The target was UDP-3-O-acyl-N-acetylglucosamine deacetylase from Acidobacteriota.

Target sequence: MAWQRTLARAVETEGVGIHSGANVKIRLRPAPVGTGVVFVRTDLGVAIPARAEHARDFSFATTIGVRGAEVGTIEHLMSALYALGITNVFVDISGPEVPVLDGSALPFVQMIKRAGVMEQSSSFPEVRLLKTVRVEDGDRFVELHPSETFSVDYRVRYKAPVVGDQRLTFTVSPERYATAIAPARTFGFLSDVKALRDRGLGRGGSLSNCVIVDEHRVLSGRLRFRDEFVRHKVLDLIGDLALLEYPLRAHVVAHKAGHALHVAAVRELLSQPEAWELFEPERVTPLSVHPFAMEPAAQAVAG

Starting binder sequence: NKEDEQKFQKFLFDFIYDFAEVAKSKGIPVSNEKAFKLLQKTMEIYEEIFKEYSDKMSIEELIKIMKEVIKEKEKEL

The predicted pose of the binder on its target:
Amino acid sequence: MAWQRTLARAVETEGVGIHSGANVKIRLRPAPVGTGVVFVRTDLGVAIPARAEHARDFSFATTIGVRGAEVGTIEHLMSALYALGITNVFVDISGPEVPVLDGSALPFVQMIKRAGVMEQSSSFPEVRLLKTVRVEDGDRFVELHPSETFSVDYRVRYKAPVVGDQRLTFTVSPERYATAIAPARTFGFLSDVKALRDRGLGRGGSLSNCVIVDEHRVLSGRLRFRDEFVRHKVLDLIGDLALLEYPLRAHVVAHKAGHALHVAAVRELLSQPEAWELFEPERVTPLSVHPFAMEPAAQAVAG
Amino acid sequence: NKEDEQKFQKFLFDFIYDFAEVAKSKGIPVSNEKAFKLLQKTMEIYEEIFKEYSDKMSIEELIKIMKEVIKEKEKEL
């Protein structure tokens, strides 16, 4: 990725917040060189840059906030933006939570494609690892290793046999992400539903946005992939790593991790300046002169 | 229509949870073969009812009818 990128036009959608159950509108719109990804709480008049320093709560989703203004459940949208190489965008939102849509990143990938991508006339440095960086919590860990690519090796181990032991190795590119990772939906255990309801959370959960499981079975229909669970973990990891802001050149190994540990890895990397460098890629001819632009879909993205 | 489909999918989500809680109260995990088959059959009945009647009555009235079916299915556990 040699140049900064934004959207060619604004695009919007709406849907329910998974925890609030409220209908929320969002609008992705073009942003100048150097903006990064910035959420704008239009109801509060507060801008919140999507950077690791603003990450706040990781219990069931990634939340960012400044001065008492927050936006929750950002990880699926951030995952799509980062994997598709959108470096500058305003995300206008009228409430505290990104719509969950179908529970995957696929609707956001489709939004970005409909908006089109505009390459901007400024380069974008990459973060390249010089040494291994590791964070851990018991037997859970995330490691960042020097690599020429952005790749992930993710392993989950659940006692519940329905998930069991799943592992995926994946090299991130826009086209491979869009087909192999973006469609993977979030999942929830029935045992967690009571805890969420007791806290006033999970109010927007439905079969259109969440895979429901118990220890042995998928209760809510069919998976999109046999290994959809680890694919969704990779999706979340990419979304949480996007809080680094710059494109990452690393091989990322994650074992039994989650949002808190994903973001901890970004913070640990940033705290060790000897472990990475900003690399300016060589100048390249700008990508296509016809922006990626498509007519808006006649219906909302499939749930 | 899309709004009715969303309400129906929310109902199915709540049904899975409620059915599983009743099964648990009787010492039966919802993943038990008989309980799971009953869950699946009941969901198929709901999908058939929604498909056939969603343009013939309000979604709210349809959900009330389906909730009465839940009570009978819970007795089969």

All structures and binding effects described here were computed, and experiments might show otherwise.

Step 1 introduced K10I, D14F and L39K into the starting binder, the initial reference. Lys10 had hydrogen-bonded to the backbone of target Arg203 and Gly205, Asp14 had formed a salt bridge with target Arg197, and Leu39 had grazed target Leu219. The variant's predicted affinity sank far below that of the reference. No reliable pose emerged, possibly because the hydrophobic replacements at 10 and 14 could supply neither polar interaction.

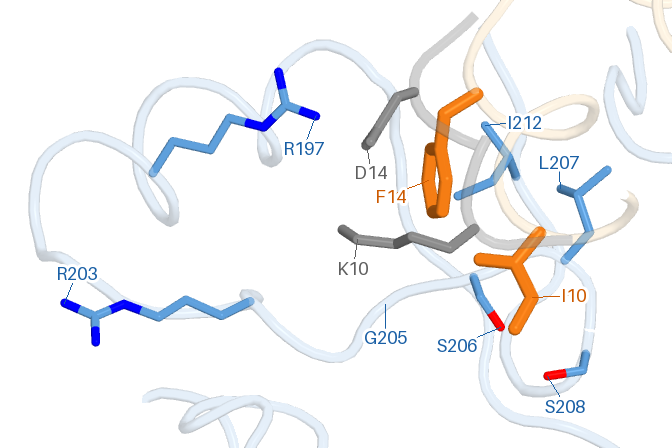
K10I and D14F overlaid on the reference pose near target Arg197, Arg203 and Gly205, with old side chains gray, new ones orange and target residues blue. Only one of the repeated predictions is pictured each time, with dashes for its possible hydrogen bonds; the text follows the consensus of the predictions, so the two can differ.

Step 2 evaluated K10L, L12D, D18W and F36D. Alongside the hydrogen bonds of Lys10, Leu12 had packed against target Leu207, Asp18 had brushed Arg197, and Phe36 had rested on Arg217 and Leu219. This binder was predicted to bind far more weakly than the reference. Its placement was uncertain, and carboxylates at two hydrophobic contacts may have been costly to shield from water.

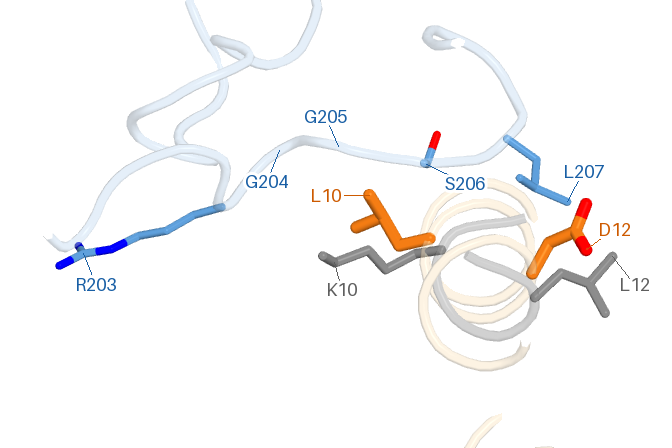
K10L and L12D overlaid on the reference pose beside target residues Arg203 to Leu207.

Step 3 combined K2S, F13H and L39T. Lys2 had made no lasting contact and Leu39 only a marginal one, whereas Phe13 had lain against target Gly205, Ser206, Leu207 and Ile212. Against the reference, the variant likely lost on predicted binding by a wide margin. It had no dependable pose. The smaller, more polar histidine was a plausible cause, though it was not tested alone.

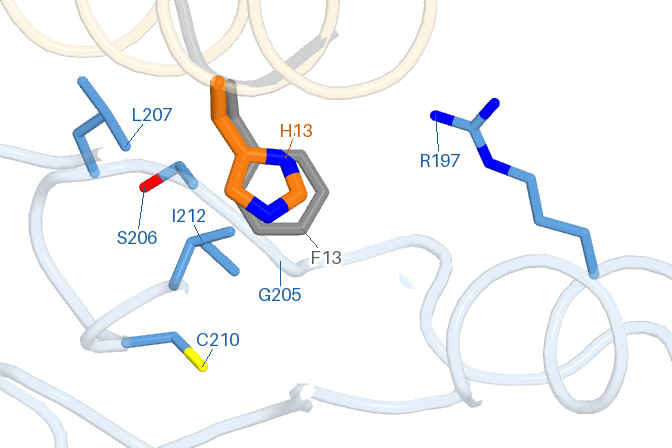
F13H overlaid on the reference pose near target Gly205, Ser206, Leu207 and Ile212.

Step 4 made K2L, Q9L, I16T and M43Y. Lys2 lay outside the interface, and Gln9 had packed on target Leu207 and Ser208, with a main-chain hydrogen bond to Leu207. Ile16 had contacted target Leu207, Leu219 and Ser220, while Met43 had skimmed both leucines. With these mutations, the modelled interaction was severely undermined. No binding mode was resolved, perhaps partly because threonine offered those leucines less nonpolar surface.

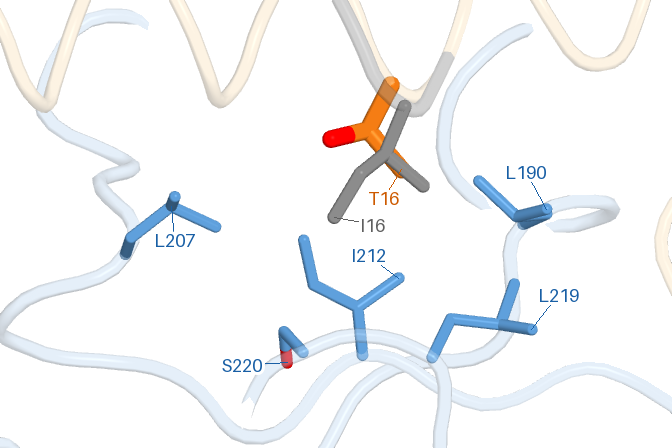
I16T with target Leu207, Leu219 and Ser220.

Step 5 changed only the binder's Leu12, which had packed against target Leu207. With L12W installed, the design was expected to be a far inferior binder. It could not be placed reliably, suggesting that hydrophobicity was not enough here and that the indole ring was too bulky.

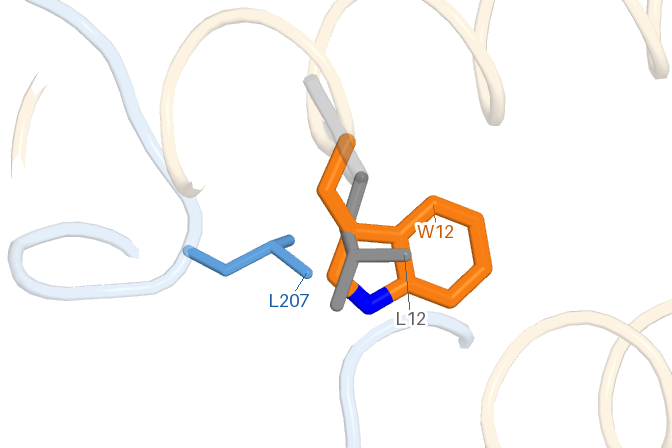
L12W beside target Leu207.

Step 6 introduced Q9F, K10Y, Y17Q and D18Q. Gln9 and Lys10 had held the target's Arg203–Ser208 loop, Tyr17 had covered its helical residues Leu190, Val193 and Arg197, and Asp18 had just reached Arg197. The variant's computed affinity fell far below that of the reference. No convincing pose was found. Losing both the lysine's amine and the ring at 17 may have loosened two neighboring contacts at once.

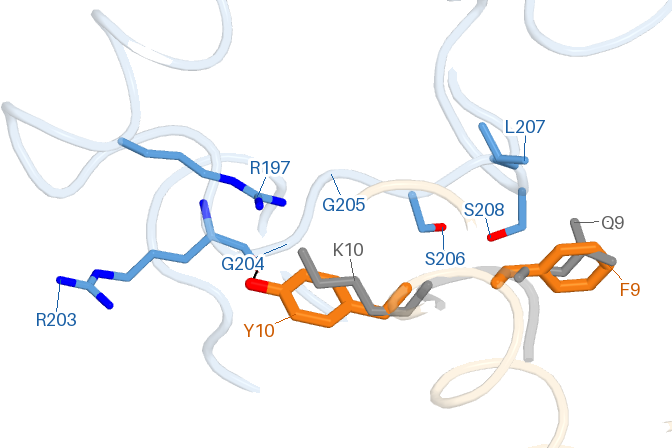
K10Y and Q9F near target Arg197 and residues Arg203 to Ser208.

Step 7 evaluated L12R, F13Y, I16N and N32R. Leu12, Phe13 and Ile16 had all packed around target Leu207, and Asn32 had lightly touched Arg217. This binder was predicted to bind much more weakly than the reference. Its position was unresolved, plausibly because polar groups had entered all three sites of a hydrophobic cluster.

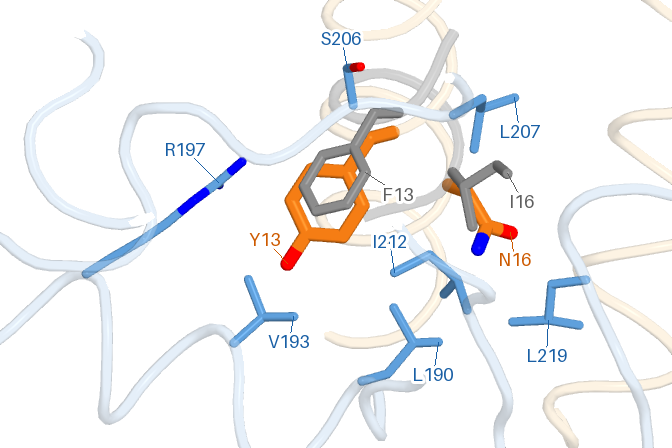
F13Y and I16N overlaid on the reference pose near target Leu207, Ile212 and Leu219.

Step 8 combined Q9K, K10I and L12V. Gln9 and Leu12 had packed on target Leu207, and Lys10 had bonded to the backbone of the same loop. Against the reference, the variant likely lost on modelled binding. Val12 still met target Leu207, but Lys9 only grazed Ser206 to Ser208 and Ile10 only Ser206. The binder's Ile16 also left Leu207. A new salt bridge from binder Glu33 to target Arg217 apparently did not offset the lost hydrogen bonds and packing.

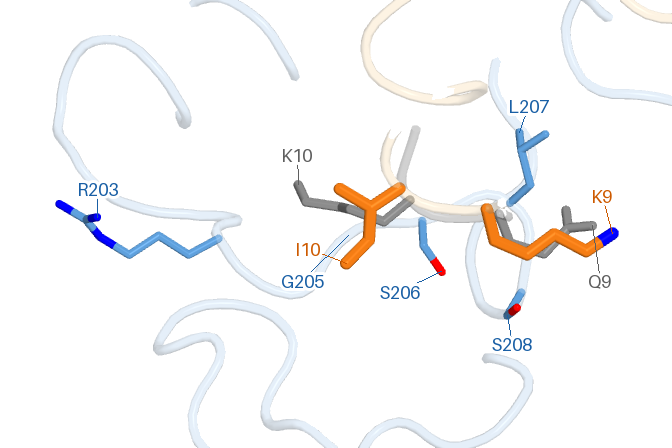
Q9K and K10I beside target Arg203 and residues Gly205 to Ser208.

Step 9 made S31A, F36N and L39S. Ser31, in a binder loop, had hydrogen-bonded through its backbone to target Asp214 and Arg217 and through its side chain to Asp214. Phe36 had packed on target Arg217 and Leu219, with Leu39 at the fringe of Leu219. These mutations greatly undermined the predicted interaction. No trustworthy pose remained, perhaps because a hydroxyl bond and the nonpolar cover for Leu219 were removed together.

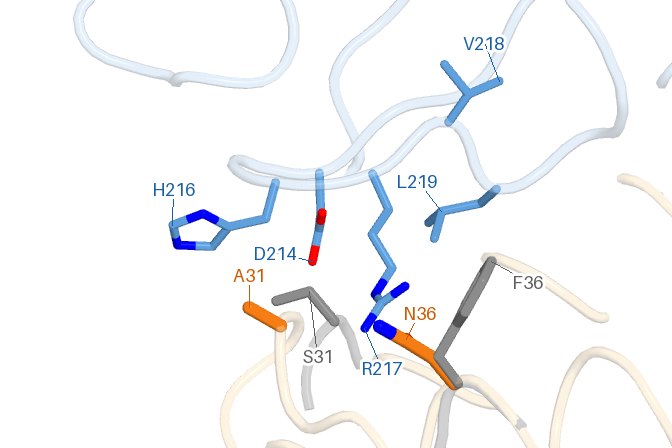
F36N and S31A overlaid on the reference pose near target Asp214, Arg217 and Leu219.

Step 10 changed only the binder's Tyr17, which had packed on target Leu190, Val193 and Arg197. With Y17F installed, the design was expected to be a superior binder, and it became the reference. Phe17 kept those contacts and added target Lys194 and Ile212, although binder Gln9 stopped packing on Leu207. Without its hydroxyl, the ring probably settled better among the aliphatic side chains and the hydrocarbon stems of the lysine and arginine.

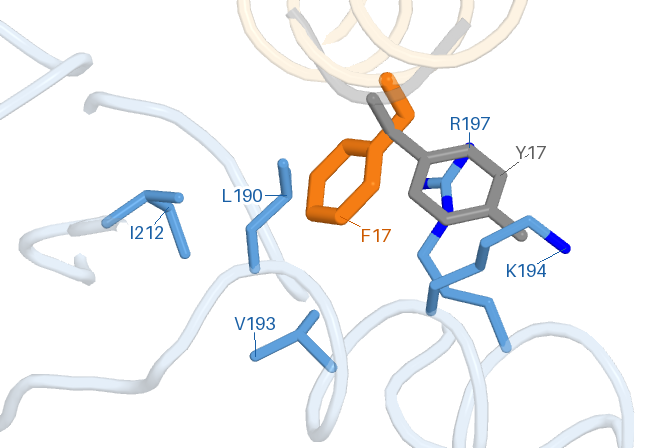
Y17F with target Leu190, Val193, Lys194, Arg197 and Ile212.

Step 11 introduced E33D, M43K, E47R and K67R. Glu33 had brushed target Arg217 and Met43 had brushed Leu207 and Leu219, while Glu47 and Lys67 had no persistent target contact. The variant's predicted affinity rose above that of the reference, and all four mutations were carried forward. Asp33 formed a salt bridge with target Arg217, and Lys43 hydrogen-bonded to the backbone of Leu219 and Ser220. Arg47 grazed Leu207 and Ser220, Arg67 stayed clear, and Gln9 regained its packing on Leu207. The new polar bonds offered a likely explanation, but no mutation was isolated.

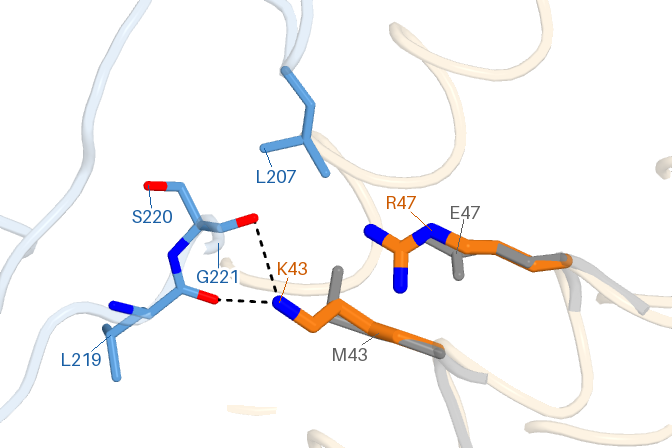
M43K and E47R with target Leu207, Leu219, Ser220 and Gly221.

Step 12 evaluated Q6E, F8L and Y46M, at three binder positions that had lacked steady contact with the target. This binder was predicted to bind more strongly than the reference and replaced it. Glu6 hydrogen-bonded to target Ser206 and Ser208, Leu8 and Met46 remained off the interface, and binder Val30 lost its packing on target Asp214. A carboxylate is a good acceptor for serine hydroxyls and may have secured the loop, although indirect effects of the other mutations could not be excluded.

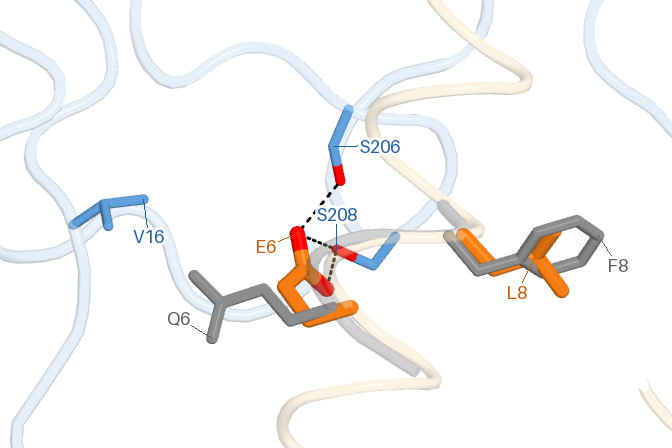
Q6E and F8L with target Val16, Ser206 and Ser208.

Step 13 combined E6L, F17M and L39F. Glu6 had bonded to the two target serines, Phe17 had spanned the target helix and Ile212, and Leu39 by then packed on Leu219. Against the reference, the variant likely lost heavily on computed binding. Leu6 barely reached target Ser208, Met17 retained only Leu190 and Val193, and Phe39 stayed on Leu219. Binder Phe13 gained target Val193, but Lys43 lost its bond to Ser220. Fewer hydrogen bonds and reduced packing at 17 probably both contributed.

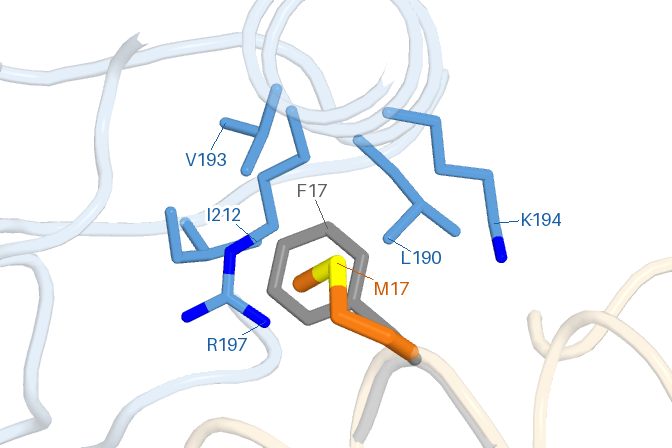
F17M with target Leu190, Val193, Lys194, Arg197 and Ile212.

Step 14 made F17A alone, removing the ring that had contacted target Leu190, Val193, Lys194, Arg197 and Ile212. The mutation undermined the modelled interaction. Ala17 merely skimmed Leu190 and Arg197. Binder Lys10 moved away from the like charge of target Arg197 but lost its bond to Gly205. New packing of binder Phe13 on Val193 and Ile16 on Leu207 apparently could not replace the ring.

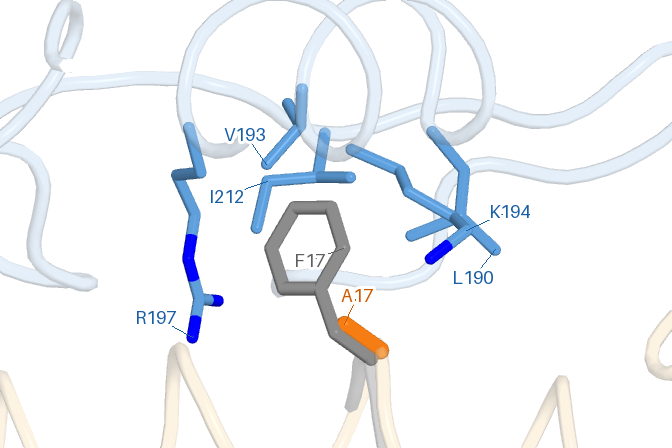
F17A with target Leu190, Val193, Lys194, Arg197 and Ile212.

Step 15 introduced E6R, Q9L, F17Y and V30N. Glu6 and Gln9 had engaged target Ser206 to Ser208, Phe17 had covered the target helix, and Val30 had packed on Leu219. With these installed, the design was expected to be a much poorer binder than the reference. It had no reliable pose. Tyr17 had supported a pose in the starting design, so the charge reversal at 6 or the changes at 9 and 30 probably contributed.

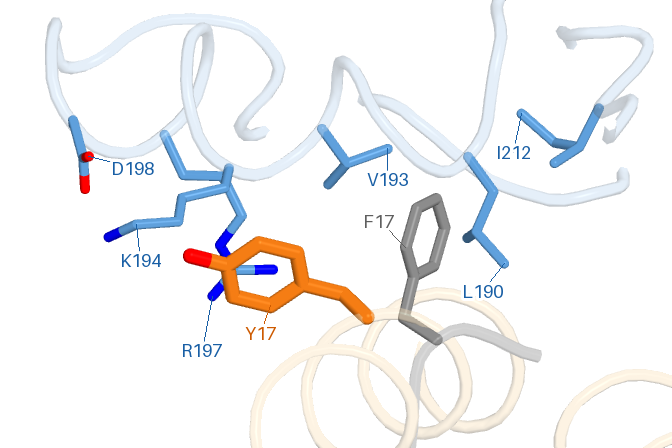
F17Y with target Leu190, Val193, Lys194, Arg197, Asp198 and Ile212.

The best design came from step 12 and carried Q6E, F8L, Y17F, E33D, M43K, Y46M, E47R and K67R. It was predicted to bind far better than the starting design, with a confidently modelled interface.

Final binder sequence: NKEDEEKLQKFLFDFIFDFAEVAKSKGIPVSNDKAFKLLQKTKEIMREIFKEYSDKMSIEELIKIMREVIKEKEKEL

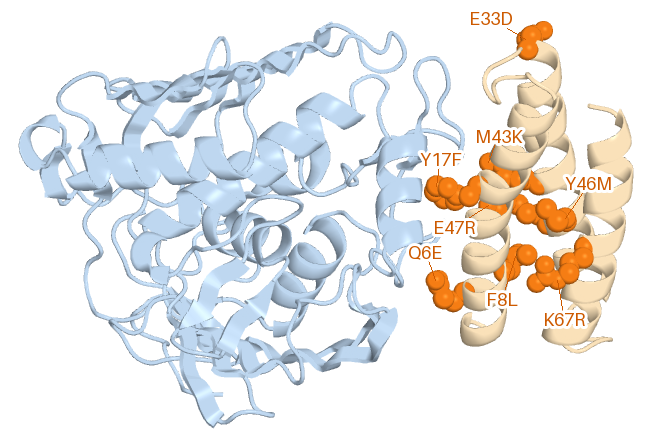
The final complex, with the target pale blue, the binder pale orange and side chains that differ from the start as orange spheres.

Overall, the predictions favored a hydrophobic center on the binder's first helix. Leu12 and Phe13 met target Leu207, Ile16 met Leu219, and Phe17 covered Leu190, Val193 and Ile212, while Val30, Phe36 and Leu39 gathered around Leu219. Single mutations gave the firmest evidence: position 17 preferred phenylalanine to tyrosine or alanine, and position 12 preferred leucine to tryptophan.

Around this center, the predictions favored polar partners matched to the target. These were an acidic residue at 6 for Ser206 and Ser208, glutamine at 9 against Leu207 and Ser208, lysines at 10 and 43 for loop backbone, aspartates at 14 and 33 for Arg197 and Arg217, and serine at 31 for Asp214. The models argued against bulk at 12, loss of the ring at 17, polar groups in the center and hydrophobic replacements for the hydrogen-bonding residues, although the last two trends rested on combined mutations.